Side-chain requirements of a minibinder against a Methanocorpusculum TtuA-like protein

The target is a 2-thiouridine synthetase TtuA-like N-terminal LIM domain-containing protein from Methanocorpusculum. The site considered here is a mostly helical surface in the C-terminal half of the sequence, where aliphatic and aromatic side chains lie alongside polar ones.

The target sequence, which may be one domain of the protein, is: MKCSRCSREAVVTQPYSGLSLCELHAAADIAAKAKKEIRHRGGFPSGSKLFVEEDRTFRSFALRIFLADMLSARTDLLFVKDPKDADVILEPSTLDDTALLVLESVCAGTQDRLVDSGKGRIAPFSVIPTGEVFWYAQRHGYKGSKPKIGGNTAEFLAGFTAEHPGTRYALKNIRDALKLEDK

The starting design, a 71-residue minibinder, is: DIRRLEKILEVLEEFKEVIKRKAKKSGDDDDDDKKKLQKKLDELKDLIRILKYFLKFMKKKEKKSKRKKRK

All structures and changes in binding described here are computed, and none has been confirmed by experiment. Each candidate is made from, and compared with, the best design so far, termed the template. Substitutions are always in the binder, and residues numbered above 100 belong to the target.

The first candidate carries R49M in helix 2. The starting design cannot be placed reliably on the target, so Arg49 has no assignable contacts. Set against that design, the variant is predicted to be a stronger binder, and it becomes the template. Met49 only grazes target Phe160, so the benefit may owe more to removing a charge beside a nonpolar surface than to new packing.

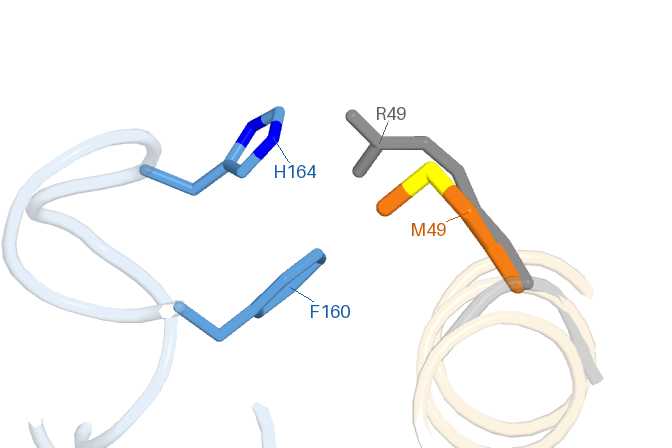
R49M beside target Phe160 and His164, with the old side chain in gray, the new one in orange and target residues in blue. These views use one predicted model apiece and draw its polar contacts as dashes; the text follows the consensus of the predictions, so the two can differ.

The next candidate combines F15E and L47V. Phe15, in helix 1, brushes target Ala177, Leu180 and Glu181, while Leu47, in helix 2, rests against Ile174. Following these substitutions, predicted binding is enhanced, and both are kept. Glu15 makes no lasting contact, and Val47 stays on Ile174. Elsewhere, binder Ile8 moves from Cys107 to Gln111, Phe54 gains Leu103, and Lys61 reaches Asn152. The helices may be settling more favorably, although neither substitution can be credited alone.

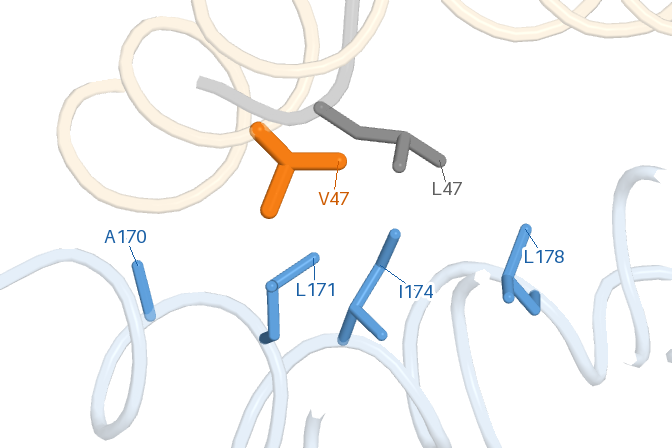
L47V among target Ala170, Leu171, Ile174 and Leu178.

F57M replaces a helix 2 ring that lies against target Asn152, Glu155 and Phe156. With it in place, the binder is predicted to underperform the template by a wide margin, and Phe57 is retained. No dependable binding arrangement emerges, which suggests that a flexible methionine cannot supply the broad, flat surface of the ring.

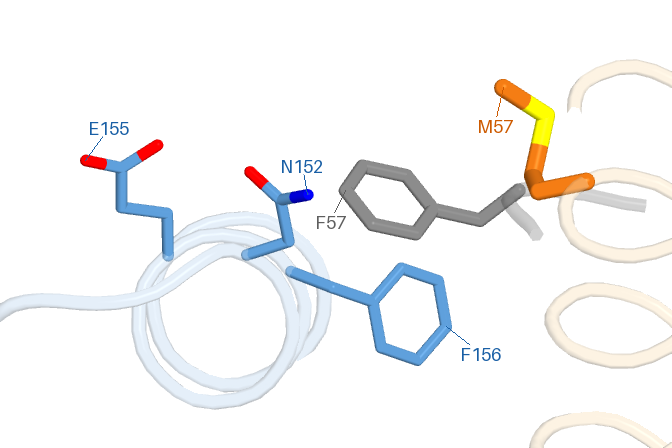
F57M with target Asn152, Glu155 and Phe156.

R4K and L12R are introduced together in helix 1, where Arg4 contacts target Ala108 and Gly109, and Leu12 lightly touches Ala177 and Leu178. The pair is predicted to weaken binding and is discarded. Lys4 only skims Ala108, while Arg12 lies against Gln111 and hydrogen-bonds to it. The binder shifts, gaining contacts with Cys107, Gly109 and Ala177, but Ile8 leaves Gln111, and Met49 and Ile50 both leave Phe160. The lost nonpolar packing plausibly outweighs the new hydrogen bond.

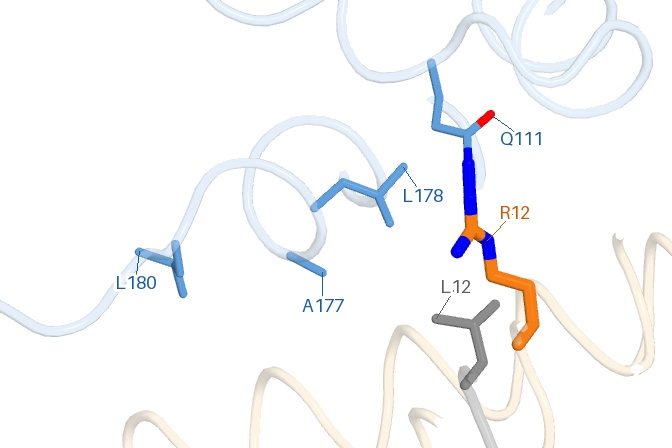
L12R near target Gln111, Ala177, Leu178 and Leu180.

F54E and F57W alter neighboring rings on helix 2. Phe54 sits among target Leu103, Cys107, Thr153 and Phe156, and Phe57 covers Asn152, Glu155 and Phe156. Owing to these substitutions, the modelled complex weakens greatly, and the template stands. The binder no longer has a well-defined position. Burying a carboxylate in largely nonpolar surroundings is a likely cause, though the bulk of tryptophan may contribute.

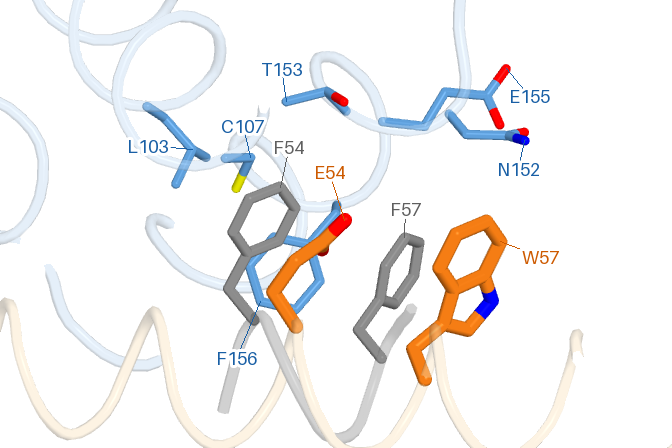
F54E and F57W with target Leu103, Cys107, Asn152, Thr153, Glu155 and Phe156.

I50F changes a helix 2 residue that meets target Phe156, Phe160, Thr167 and Leu171. Given this substitution, predicted binding drops sharply, so Ile50 stays. Phe50 keeps those partners and adds Leu103 and Leu157, and further contacts appear at Ala170, Asn173 and Leu178. However, binder Tyr53 loses Phe156, Phe57 loses Glu155, and Ile8 loses Gln111. The larger ring probably acts as a wedge, touching more of the target while displacing its neighbors.

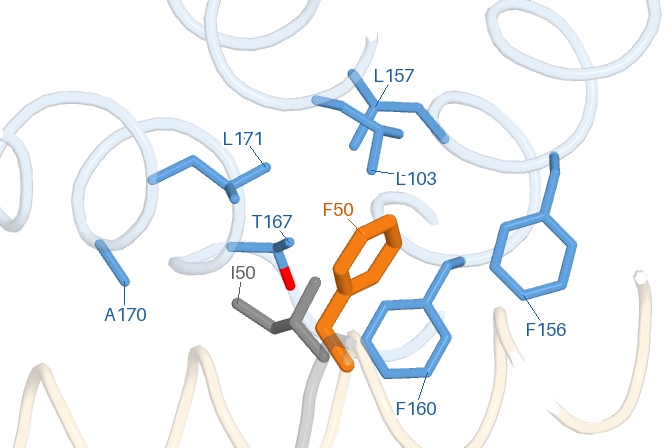
I50F among target Leu103, Phe156, Leu157, Phe160, Thr167 and Leu171.

Another candidate pairs M49Y with F54W. In the template, Met49 now rests on target Phe160, and Phe54 contacts Leu103, Cys107, Thr153 and Phe156. This variant is predicted to be a far weaker binder and is not carried forward. Its placement is too uncertain for contacts to be read. Tryptophan may be too large for the space around position 54, but the tyrosine's effect is not separated here.

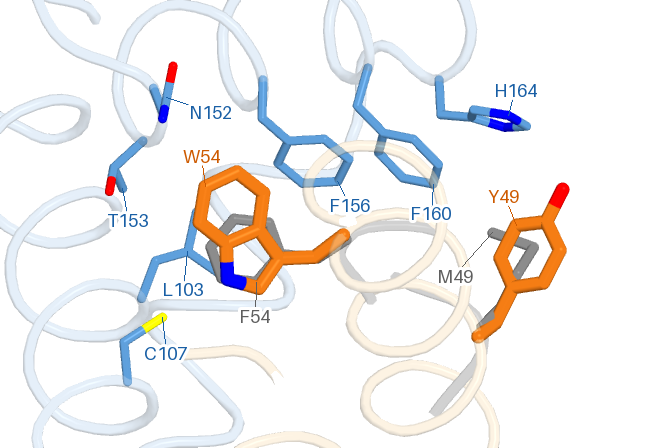
F54W and M49Y with target Leu103, Cys107, Thr153, Phe156, Phe160 and His164.

K61H exchanges a helix 2 lysine that lies along target Asn152 and forms a salt bridge with Glu155. Following the substitution, computed binding is reduced, and Lys61 remains. His61 still touches Asn152 and hydrogen-bonds to it, and binder Leu12 gains Leu180, but the salt bridge is gone. A shorter, mostly neutral histidine apparently cannot make up for the charge pair.

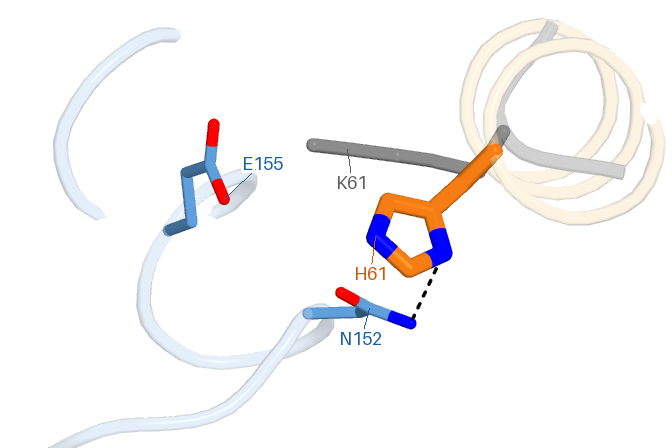
K61H beside target Asn152 and Glu155.

R4Q returns to the arginine that contacts target Ala108 and Gly109. With glutamine in place, the binder is expected to outperform the template, and it takes over that role. Gln4 keeps only the contact with Gly109, so the contacts do not explain the gain. A smaller, neutral side chain may simply be easier to accommodate there.

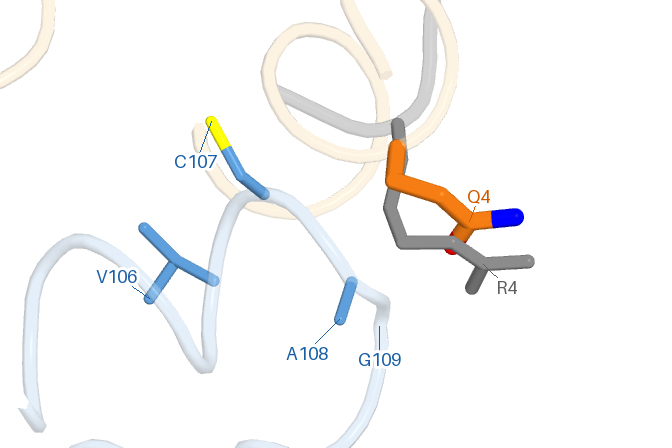
R4Q near target Val106, Cys107, Ala108 and Gly109.

Q4N is then combined with Y53A. Gln4 touches target Gly109, and Tyr53, in helix 2, lies against Phe156 and Phe160. The pair is predicted to strengthen binding, and both substitutions enter the template. Asn4 retains Gly109 and hydrogen-bonds to Gln111 and the backbone of Val106. Ala53 still meets both phenylalanines, and binder Met49 gains His164. The shorter amide may be better positioned for hydrogen bonding, and alanine may let helix 2 approach more closely, but their separate contributions are unknown.

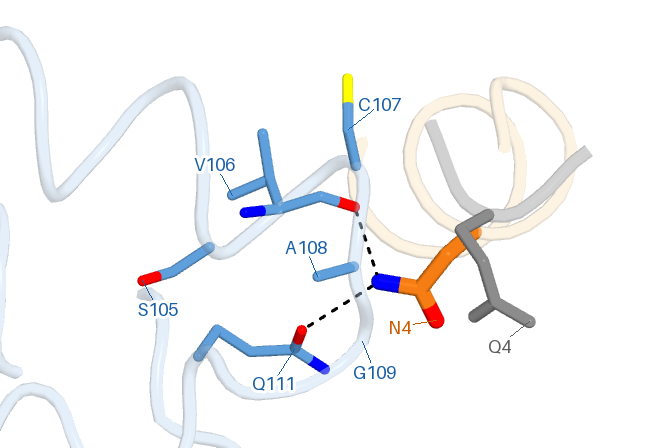
Q4N with target Ser105 through Gly109, and Gln111.

E43D shortens a helix 2 glutamate that has only glancing contact with target Ile174. With this substitution, the modelled complex stays about as stable as before, and the template keeps Glu43. Asp43 has no persistent partner on the target, consistent with a peripheral position that contributes little.

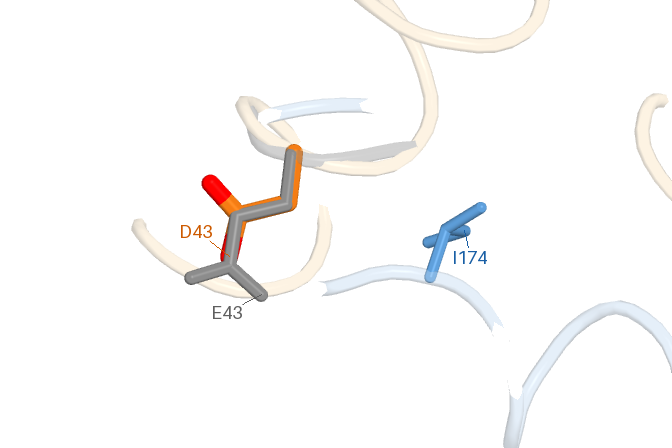
E43D near target Ile174.

I50F is tried again on the updated template, where Ile50 still contacts target Phe156, Phe160, Thr167 and Leu171. Predicted binding drops, and the candidate is set aside. The ring again adds Leu103 and Leu157, while binder Ile8 gains Leu178 and Glu43 hydrogen-bonds to Asn173. Further along helix 2, Phe57 loses Glu155, and Met58 and Lys61 lose their packing against Asn152. Even with a small residue at position 53, the ring seems to lever this end of the helix away.

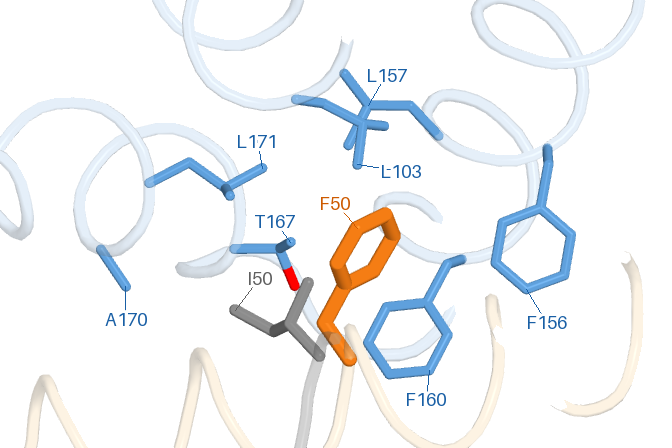
I50F in the updated template, with target Leu103, Phe156, Leu157, Phe160, Thr167 and Leu171.

D46E and M49Y are made together in helix 2. Asp46 just reaches target Ala170, and Met49 lies against Phe160 and His164. The variant is predicted to be a roughly equivalent binder, so the template is unchanged. Glu46 makes fuller contact with Ala170, and Tyr49 keeps both of the methionine's partners. Position 49 thus appears to tolerate a ring, which points to Trp54 as the likelier difficulty in the earlier pairing, although the templates differ.

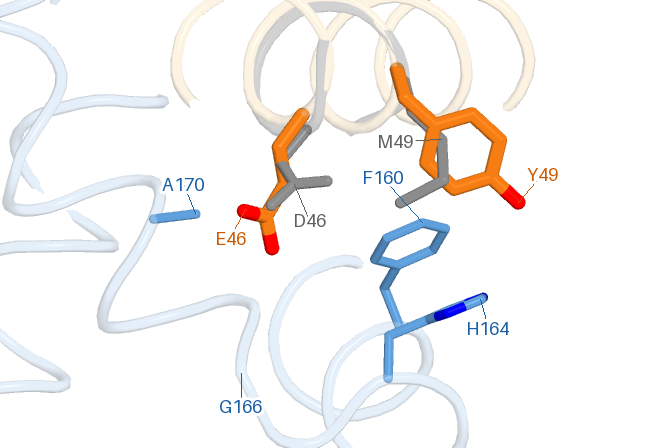
M49Y and D46E with target Phe160, His164, Gly166 and Ala170.

F57I puts a branched aliphatic side chain in place of the ring that spans target Asn152, Glu155 and Phe156. Following the substitution, predicted binding is greatly reduced, and Phe57 is kept. Ile57 reaches only Phe156. Binder Met58 loses Asn152, and Lys61 gives up its salt bridge with Glu155, though it gains a hydrogen bond to Asn152 and Val47 gains Ala170. As with methionine, the likely deficit is the ring's breadth, which may also support the neighboring contacts.

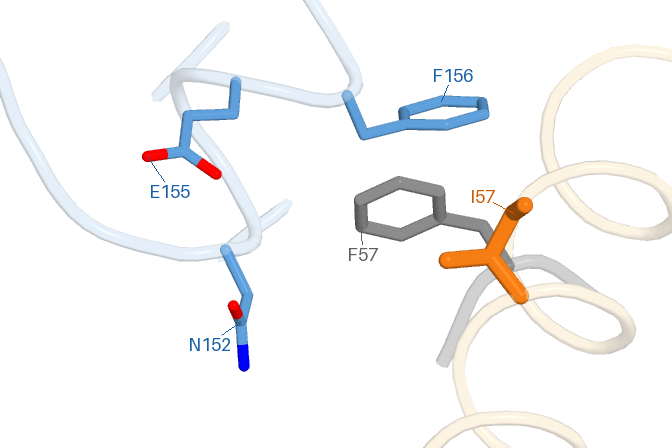
F57I with target Asn152, Glu155 and Phe156.

I50F is also paired with F54A. Ile50 contacts target Phe156, Phe160, Thr167 and Leu171, and Phe54, one turn away, contacts Leu103, Cys107, Thr153 and Phe156. With both in place, the binder is predicted to fall far short of the template, and neither is adopted. No reliable placement is found, suggesting that a ring at position 50 cannot stand in for the one removed from position 54.

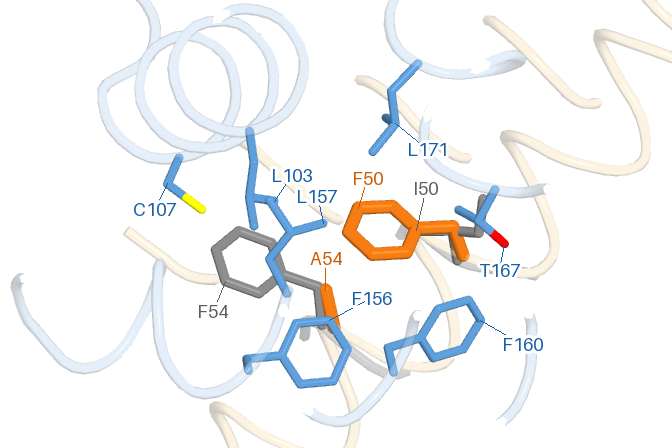
I50F and F54A among target Leu103, Cys107, Phe156, Leu157, Phe160, Thr167 and Leu171.

The best design overall is therefore the candidate that introduced Q4N and Y53A. It differs from the start by R4N, F15E, L47V, R49M and Y53A, is predicted to bind far better, and has a confidently modelled interface.

Its sequence is: DIRNLEKILEVLEEEKEVIKRKAKKSGDDDDDDKKKLQKKLDELKDVIMILKAFLKFMKKKEKKSKRKKRK

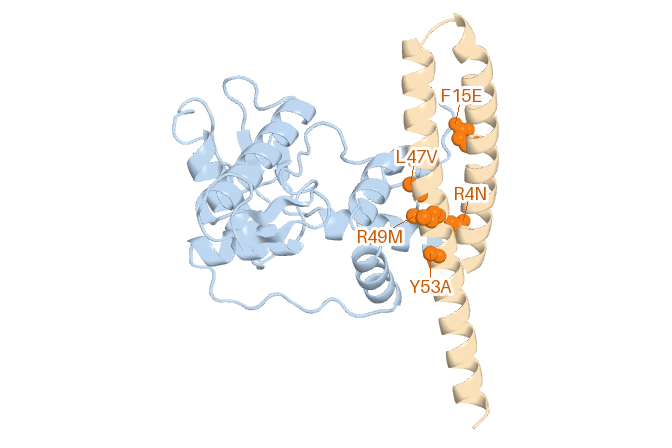
The final complex, with the target in pale blue, the binder in pale orange and side chains that differ from the start as orange spheres.

The predictions favor a binder whose helix 2 fits closely around target Phe156 and Phe160. Ile50, Phe54 and Phe57 carry this interface, with a compact aliphatic side chain preferred at position 50 and phenylalanine at the other two, although position 54 is only ever changed in combination. Lys61 extends it through a salt bridge with target Glu155. Around this core, the favored design has an uncharged residue at position 49, alanine at 53 and valine at 47, while the acidic side chains at 43 and 46 appear tolerant of changes in length.

On helix 1, the predictions favor a neutral amide at position 4, near target Val106 and Gln111, with Leu5, Ile8, Val11 and Leu12 supplying nonpolar contacts. They argue against a ring at position 50, loss of the ring at 57 and loss of the charge at 61, and probably against charge or a marked change of size at 54. Added contacts offer no predicted advantage when they come at the expense of the packing along helix 2.